The target was the mitochondrial-like propionyl-CoA carboxylase alpha chain of Xenia sp. Carnegie-2017, possibly a single domain of it: MNETQNNYSRNMKEKPKEDLTPFLDSPMPGTVISVTCEPGQEVAEGQEVCVVEAMKMQNSLCVQKSGRIKKVNCKPGDKILEGDRLIELE

The starting binder was an antibody Fv: VH: EVQLVESGGGLVQPDGSLRLSCAVSGYTFGPVDMSNWIRQTPGKGLEWVASVYDSGSAIYNPSVKGRITISRDGSKNTFYLQMNSLRAEDTAVYYCAKGGSENFVQFFDVWGQGTLVTVSS VL: DIQLTQSPSSLSASVGDRVTITCRASKSIRLSGTNLLNWYQQKPGRAPKLLIYAASTLQSGVPSRFSGSGSGTDFTLTISSLQPEDFATYYCQQDLGTPYTFGQGTKVEIK

Predicted structure:
């Protein structure tokens, strides 16, 4: 494996996303357009679980790790703020 | 000029079905534009029924849950309200409306003329 | 569900009068400094027309004699000098959450 690939992999690992948690918190204010998961569902890392409208654009929100959906705290039409807890994994 | 025109209202028996249409002109709905149905009973006020985004994501008043489906045509300028298992309390004038927004605030900024649905035995 | 209660249910006033209509929400409908309340006018036989959104912002084309105020749970629509064309029923509506709900209406009669 060449140094460039190792540096890229190490930089990704050494600078982990702070959002590898059992929660999906809204990164922005907006309105929930859809919820594409339900309690008890198994989801994979990177899977879209809801879509929000912010600044007149659709934003797909994805879980940061695989797991089972424990609780869904939002529904279509809900107003949300940055930091609002939308989805909880077990 | 944005115009919305409802059609499909009429007299229907209890437990019957009816499909309402809303034709839109003067505006092309985009992905975040909300399409809405609001009804008004004779002598009563206004009740929001359902909304849908271009994506097909739909939101319903619990009072009509399981009996009503809102949808949009793939052409984007017509949306519908499929009403099943109709009851006397569904008798109303049905308005379609375009949603508008500013920041968080959502409102119904252009309305159709309304179409009467009467549910009687 | 968020209930909106309007007062009065109806009123009669003369041309030129100042008219005040109130709307009270069953819980605060203010979010992040924004009041999620809209006002509509409906004339007999016609669809509602948006007057005011975000409690106090006048919709384009609406006469300046209409104004909105209030915050949280208590809101007011004011017509500063009533005109003959203002005969209508007025509704408040909240968009904080579903189901979106309307007030029961306030009928304004001229003379």
């Amino acid at each position: 494996m060449n140094e460039t690939q190792n540096n890229y992999s190490r930089n990704m690992k050494e600078k982990p996303k702070e959002d590898l948690t059992p929660f999906l918190d809204s990164p922005m204010p907006g309105t929930v357009i859809s919820v594409t998961c339900e309690p008890g569902q198994e989801v994979a890392e990177g899977q879209e679980v809801c879509v929000v409208e912010a600044m007149k654009m659709q934003n797909s929100l994805c879980v940061q790790k695989s797991g089972r959906i424990k609780k869904v705290n939002c529904k279509p039409g809900d107003k949300i703020l940055e930091g609002d807890r939308l989805i909880e994994l077990e | 000029e944005v115009q919305l025109v409802e059609s499909g209202g009429g007299l229907v028996q209890p437990d019957g079905s009816l499909r309402l249409s809303c034709a839109v002109s003067g505006y092309t709905f985009g992905p975040v534009d909300m399409s809405n149905w609001i009804r008004q009973t004779p002598g009563k006020g206004l009740e929001w029924v359902a909304s849908v985004y271009d994506s097909g994501s739909a939101i319903y008043n619990p009072s009509v849950k399981g009996r009503i489906t809102i949808s949009r045509d793939g052409s984007k300028n017509t949306f519908y309200l499929q009403m099943n298992s109709l009851r006397a309390e569904d008798t109303a004038v049905y308005y379609c409306a375009k949603g508008g927004s500013e920041n968080f605030v959502q409102f119904f900024d252009v309305w159709g003329q309304g179409t009467l649905v009467t549910v009687s035995s | 569900d968020i209930q909106l209660t309007q007062s009065p249910s109806s009123l009669s006033a003369s041309v030129g009068d100042r008219v005040t209509i109130t709307c009270r929400a069953s819980k605060s409908i203010r979010l992040s400094g924004t009041n999620l309340l809209n006002w509509y006018q409906q004339k007999p036989g016609r669809a509602p027309k948006l007057l005011i959104y975000a409690a106090s912002t006048l919709q384009s084309g609406v006469p300046s004699r209409f104004s909105g105020s209030g915050s949280g749970t208590d809101f007011t629509l004011t017509i500063s000098s009533l005109q003959p064309e203002d005969f209508a029923t007025y509704y408040c509506q909240q968009d904080l959450g579903t189901p979106y709900t309307f007030g029961q209406g306030t009928k304004v009669e001229i003379k």

Residues are numbered sequentially along each chain, not by an antibody scheme. Binder residues are labelled VH or VL, and unlabelled residues belong to the target.

The site spanned several strands and loops. VH met a polar patch of Glu53, Lys56 and Gln58, along with Ile33, Pro29 and Pro76, while VL reached Lys75 and Leu81. Both chains touched Lys79. All structures were computed rather than measured, so every effect on binding is a prediction.

## Variant 1: VH Val32

The first variant had histidine in place of VH Val32, which in CDR-H1 rested against Glu53, Lys56, Met57 and Gln58. Put simply, the binder was predicted to stick less tightly. No reliable bound structure emerged, though the ring may have been too large for the space. The starting design remained the baseline, the best design so far.

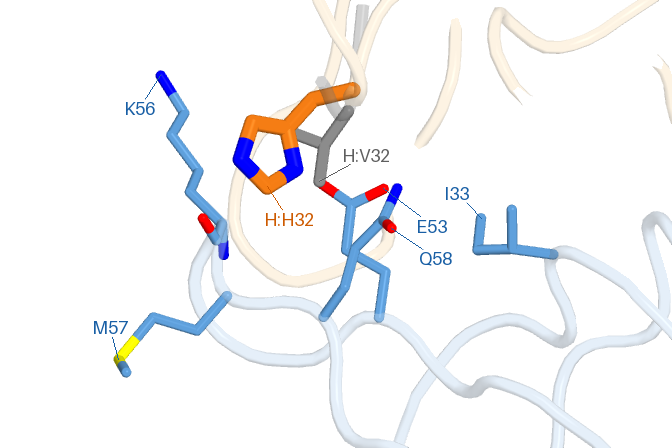
Histidine (orange) in place of VH Val32 (gray), with target Ile33, Glu53, Lys56, Met57 and Gln58 in blue. The close-ups each come from a single predicted structure, whose polar contacts are dashed; the discussion ignores those that don't recur across predictions.

## Variant 2: VL Ser32 and Asp95

Phenylalanine stood in place of VL Ser32, which touched Leu81, and tyrosine in place of VL Asp95, which grazed Lys79. When both were applied, modelled binding weakened greatly. The complex could not be placed with confidence. Either bulky ring might have crowded the interface, and neither was kept.

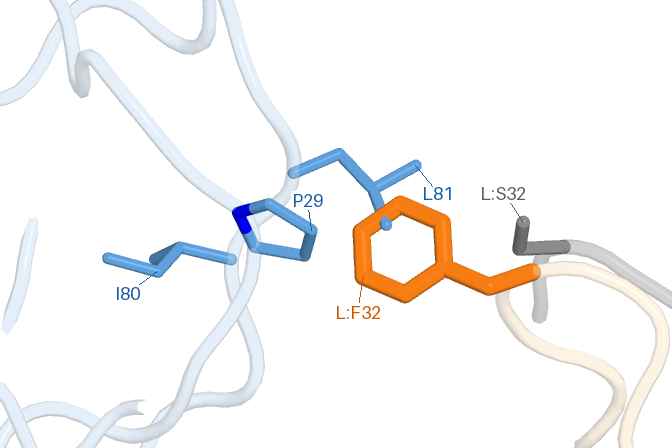
Phenylalanine in place of VL Ser32, overlaid on the baseline pose beside Pro29, Ile80 and Leu81.

## Variant 3: VH Val32

Next came asparagine in place of VH Val32, the residue lying against Glu53, Lys56, Met57 and Gln58. For predicted binding, this was detrimental. Asparagine touched Glu53 and hydrogen-bonded to Gln58 but left Lys56 and Met57. VH Pro31 also lost Gln58, although VL Tyr100 gained a bond to the Gly77 backbone. Valine stayed, its compact nonpolar shape apparently fitting better than either polar substitute.

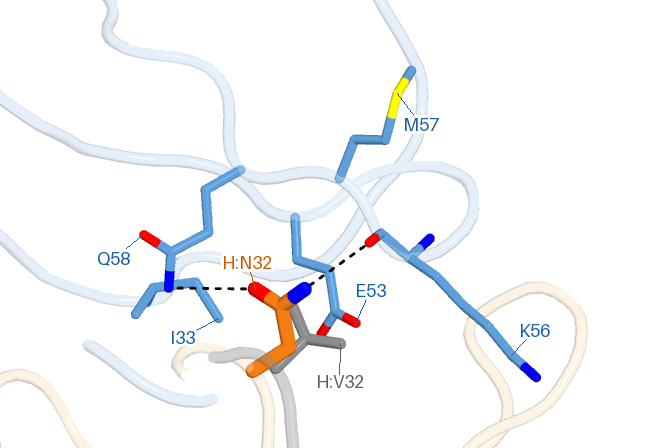
Asparagine in place of VH Val32, with Glu53, Lys56, Met57 and Gln58.

## Variant 4: VH Ile59

This variant carried methionine in place of VH Ile59, a CDR-H2 residue touching Pro76. Where this replacement was made, predicted affinity climbed. Pro76 remained the only partner, so the flexible side chain may simply have settled better against the proline ring. The variant became the baseline.

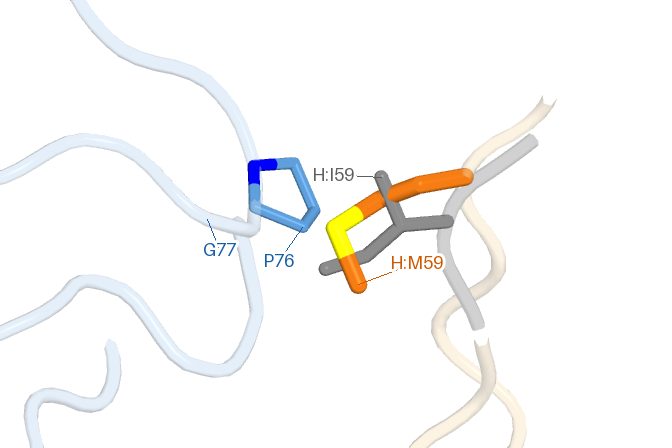
Methionine in place of VH Ile59, beside Pro76 and Gly77.

## Variant 5: VH Met34

Arginine was put in place of VH Met34, which had no consistent contact with the target. In the calculations, the replacement appeared neutral. It brought a positive charge near the likewise positive Lys79, while VH Phe104 gained contact with Leu81, effects that may have offset each other. The baseline was unchanged.

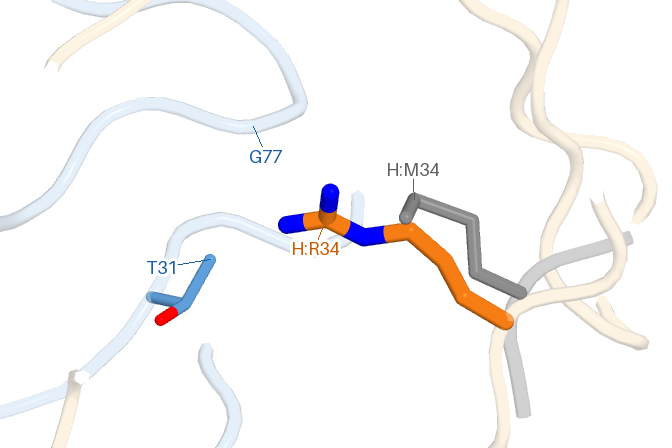
Arginine in place of VH Met34, with Thr31 and Gly77.

## Variant 6: VH Tyr53 and VL Leu31

Threonine went in place of VH Tyr53, which lay on Ile33, and isoleucine in place of VL Leu31, which lay on Lys79 and Leu81. In short, the pair was predicted to loosen binding, and it was dropped.

Both positions kept their partners, and contacts appeared with Ile80, Gly77, Lys56 and Gln58. However, VH Ser57 lost its hydrogen bond to the Ile33 backbone, and CDR-H1 lost packing against Met57 and Gln58. Those losses may have outweighed the gains.

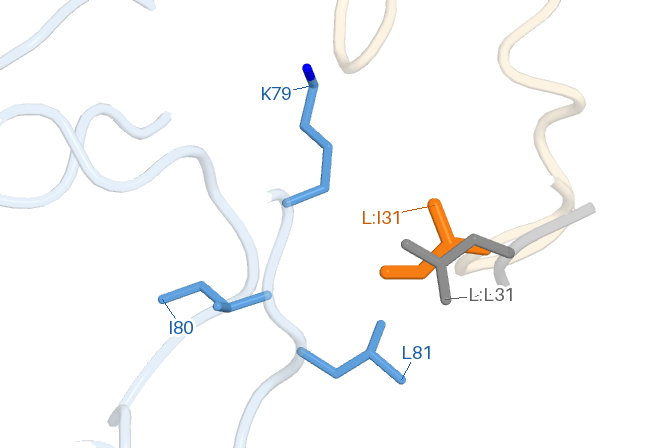
Isoleucine in place of VL Leu31, beside Lys79, Ile80 and Leu81.

## Variant 7: VL Leu31

Phenylalanine was tried in place of VL Leu31, the CDR-L1 contact with Lys79 and Leu81. When it was introduced, computed binding strengthened. The ring also reached Ile80, and its broad nonpolar face probably covered this stretch better, even though VH Phe104 lost packing against Lys79 and VL Ser32 against Leu81. It joined VH Met59 in the baseline.

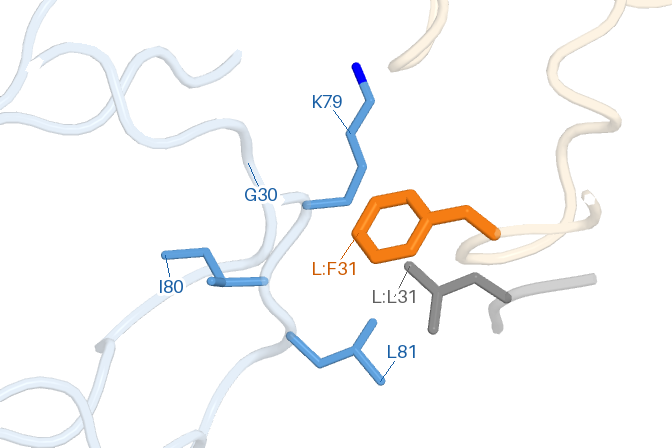
Phenylalanine in place of VL Leu31, with Gly30, Lys79, Ile80 and Leu81.

## Variant 8: VL Phe31

Serine then stood in place of VL Phe31, which spanned Lys79, Ile80 and Leu81. For modelled binding, this was highly detrimental. Serine only brushed Leu81, and the binder shifted on the target, suggesting that nonpolar bulk here helped to position it. Phenylalanine was retained.

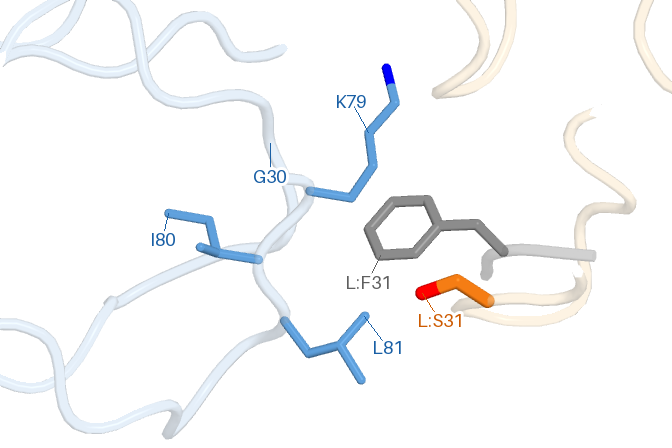
Serine in place of VL Phe31, with Gly30, Lys79, Ile80 and Leu81.

## Variant 9: VH Ser57 and VL Leu36

Valine went in place of VH Ser57, which touched Ser34 and hydrogen-bonded to the Ile33 backbone, and threonine in place of VL Leu36, which touched Lys79. With both made, predicted affinity fell steeply.

Valine contacted Ser34 and Pro76 but had no hydroxyl to offer Ile33. Threonine still met Lys79, which lost a hydrogen bond with VH Gln106 and gained one with the VL Asp95 backbone. The missing Ile33 bond was a plausible cause, but the replacements were not separated. Neither was kept.

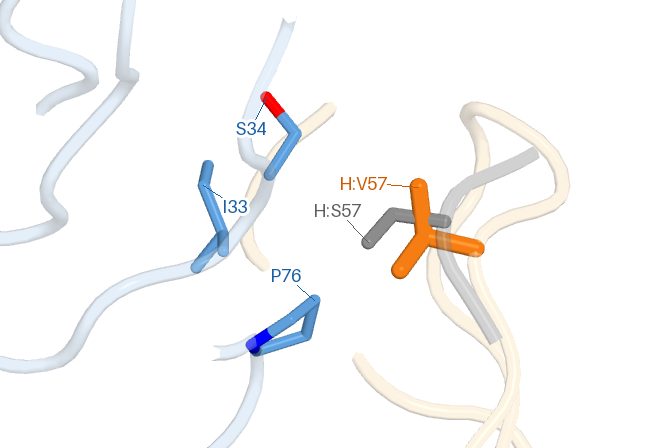
Valine in place of VH Ser57, beside Ile33, Ser34 and Pro76.

## Variant 10: VH Met34 and VL Ser32

Arginine in place of VH Met34, which lacked a steady partner, was paired with valine in place of VL Ser32, which now only grazed Pro29 and Leu81. In the models, the pair appeared to boost binding, and both entered the baseline.

Valine settled against Pro29, arginine again lay near Lys79, and VH Gln106 lost its bond to that lysine. Arginine alone had seemed neutral on an earlier baseline, so valine's nonpolar contact was the likelier contributor, although a joint effect remained possible.

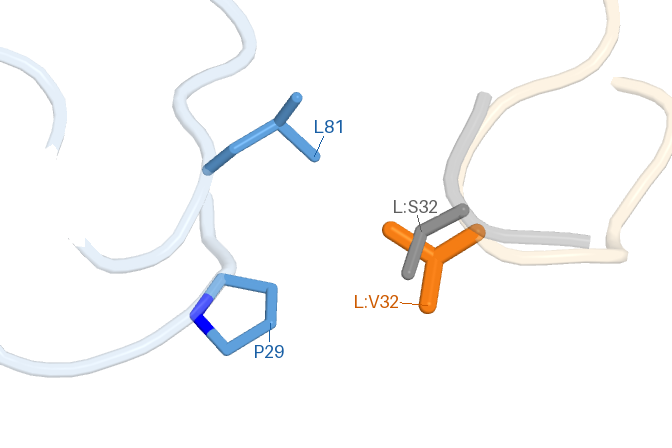
Valine in place of VL Ser32, beside Pro29 and Leu81.

## Variant 11: VH Ser57 and VL Leu36

This variant had glutamine in place of VH Ser57, the partner of Ile33 and Ser34, and phenylalanine in place of VL Leu36, which lay against Lys79. Put simply, it was expected to hold far less tightly. No dependable pose was found, perhaps because one or both larger side chains lacked room. The baseline stood.

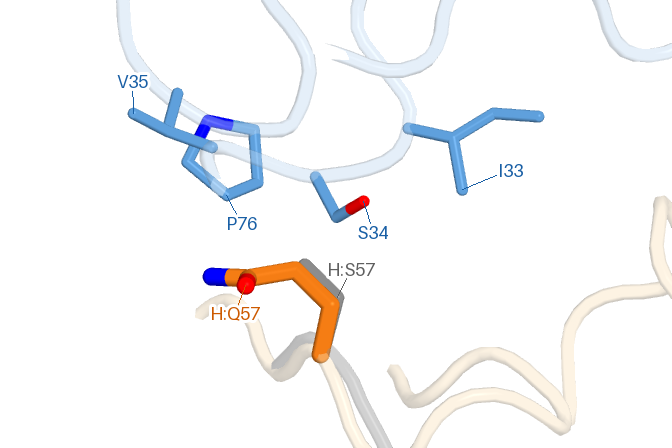
Glutamine in place of VH Ser57, overlaid on the baseline pose with Ile33, Ser34, Val35 and Pro76.

## Variant 12: VH Arg34 and VL Val32

Asparagine was put in place of VH Arg34, near Lys79, and leucine in place of VL Val32, on Pro29. When these were applied, predicted binding weakened sharply, and both were discarded. Asparagine made no lasting contact, while leucine touched Pro29 and Leu81. With a like charge removed and packing added, the contacts did not explain the loss.

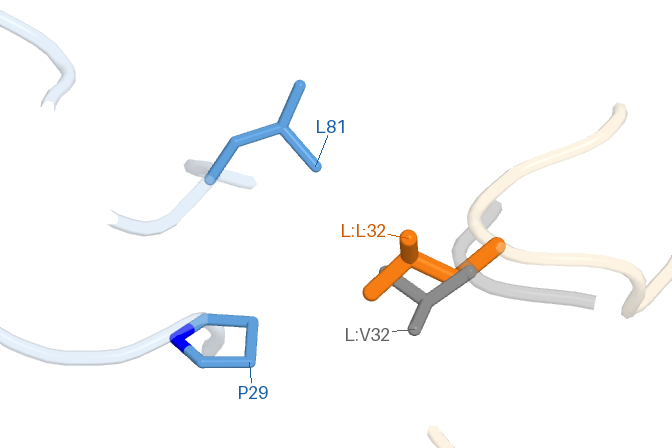
Leucine in place of VL Val32, beside Pro29 and Leu81.

## Variant 13: VH Ser101 and Phe104

In CDR-H3, arginine stood in place of VH Ser101, which skimmed Glu53 and Lys56. Histidine stood in place of VH Phe104, which covered Pro29 and Gly30 and hydrogen-bonded through its backbone to Lys79. For computed binding, the combination was severely detrimental. The bound arrangement was uncertain. Arginine might have been repelled by Lys56, or histidine might have suited Pro29 poorly. Neither was carried forward.

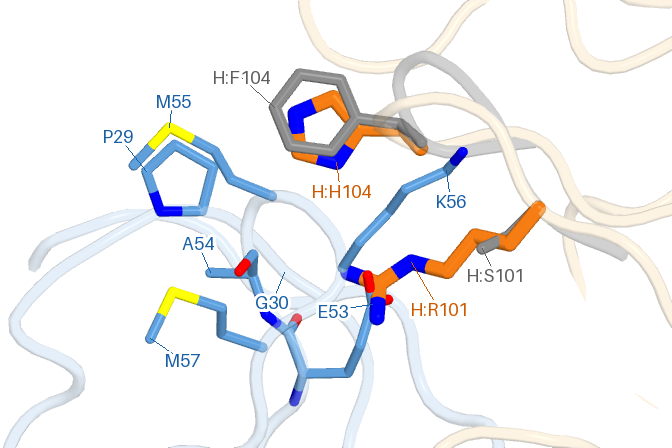
Arginine in place of VH Ser101 and histidine in place of VH Phe104, overlaid on the baseline pose with Pro29, Gly30, Glu53 and Lys56.

## Variant 14: VH Ser101 and Gln106

Isoleucine went in place of VH Ser101, in faint contact with Glu53 and Lys56, and asparagine in place of VH Gln106, in faint contact with Thr31, Glu53 and Lys79. Where both were made, modelled affinity climbed. Isoleucine pressed against Glu53, and the shorter amide hydrogen-bonded to Lys79. Either firmer contact could have helped, and the pair entered the baseline together.

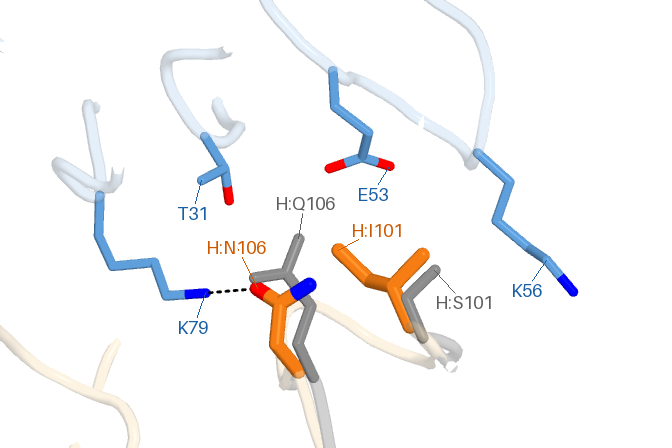
Isoleucine in place of VH Ser101 and asparagine in place of VH Gln106, with Thr31, Glu53, Lys56 and Lys79.

## Variant 15: VH Ser57

Tyrosine was tested alone in place of VH Ser57, which still touched Ser34 and bonded to the Ile33 backbone. In the calculations, it appeared to compromise binding badly. Tyrosine reached Ser34, Val35 and Pro76 and bonded to the Val35 backbone instead. Serine stayed. Its short link to Ile33, also lost in variants 6 and 9, seemed worth more than broader contact.

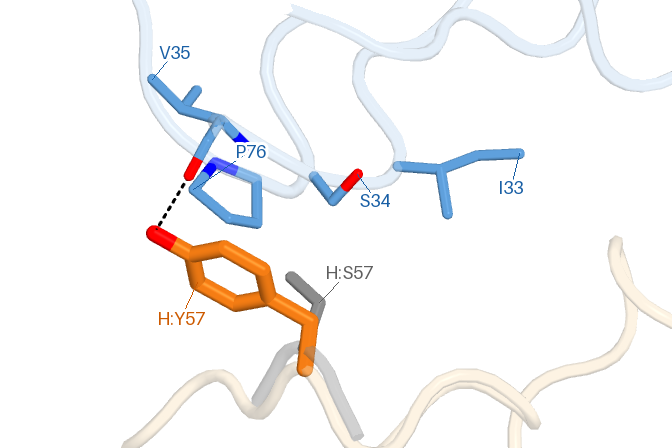
Tyrosine in place of VH Ser57, with Ile33, Ser34, Val35 and Pro76.

## Variant 16: VL Phe31

Proline was put in place of VL Phe31, the ring over Lys79, Ile80 and Leu81. In short, the predicted grip loosened. Proline scarcely reached Leu81, and VL Val32 traded Pro29 for Leu81. Added packing by VH Phe104 against Gly30 and Lys79 apparently could not make up for the lost aromatic surface, and the baseline held.

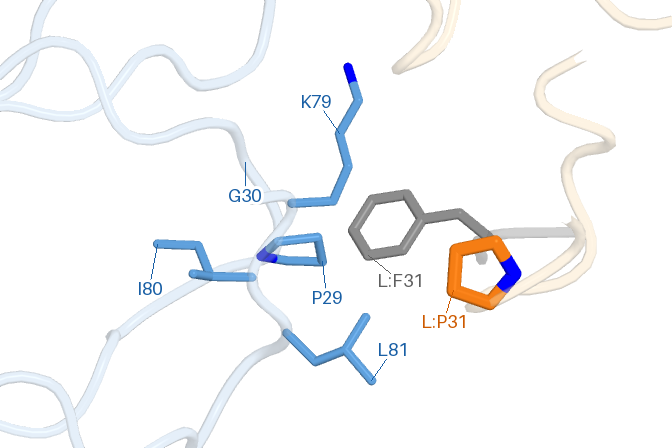
Proline in place of VL Phe31, with Pro29, Gly30, Lys79, Ile80 and Leu81.

## Variant 17: VL Val32

Methionine stood in place of VL Val32, which rested on Pro29. When it was applied, binding was predicted to persist about unchanged. Methionine touched Leu81 as well as Pro29, but the cost of ordering a flexible chain may have cancelled any gain. Valine was kept.

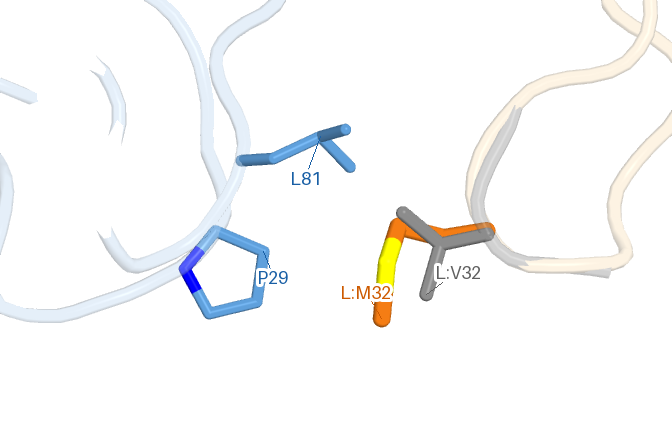
Methionine in place of VL Val32, beside Pro29 and Leu81.

## The resulting design

Variant 14 was the best overall: VH: EVQLVESGGGLVQPDGSLRLSCAVSGYTFGPVDRSNWIRQTPGKGLEWVASVYDSGSAMYNPSVKGRITISRDGSKNTFYLQMNSLRAEDTAVYYCAKGGIENFVNFFDVWGQGTLVTVSS VL: DIQLTQSPSSLSASVGDRVTITCRASKSIRFVGTNLLNWYQQKPGRAPKLLIYAASTLQSGVPSRFSGSGSGTDFTLTISSLQPEDFATYYCQQDLGTPYTFGQGTKVEIK

It differed from the start by VH Arg34, VH Met59, VH Ile101, VH Asn106, VL Phe31 and VL Val32. Its interface was modelled with confidence, and its predicted binding was far better than that of the starting design.

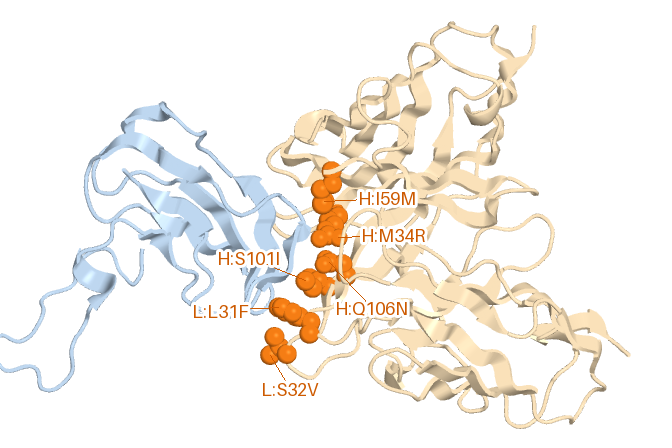
The final complex, with the target pale blue, the binder pale orange and the side chains that differ from the start as orange spheres.

The predictions favored nonpolar side chains matched to the available space: an aromatic ring at VL 31 across Lys79, Ile80 and Leu81, a compact valine at VH 32, and methionine at VH 59 on Pro76. Valine and methionine served about equally at VL 32, which shared Pro29 with VH Phe104.

Among polar contacts, they favored a small hydroxyl side chain at VH 57, bonded to the Ile33 backbone. VH Asn106 on Lys79 and VH Ile101 on Glu53 were supported only as a pair. The final model also held salt bridges from VH Glu102 to Lys56 and from VL Asp95 to Lys79, neither tested alone, and it tolerated VH Arg34 near Lys79.

The predictions disfavored enlarging VH Ser57, putting polar residues at VH 32, and reducing VL 31 to serine or proline. Extra contacts alone did not ensure better predicted binding, especially when the bond to the Ile33 backbone was lost.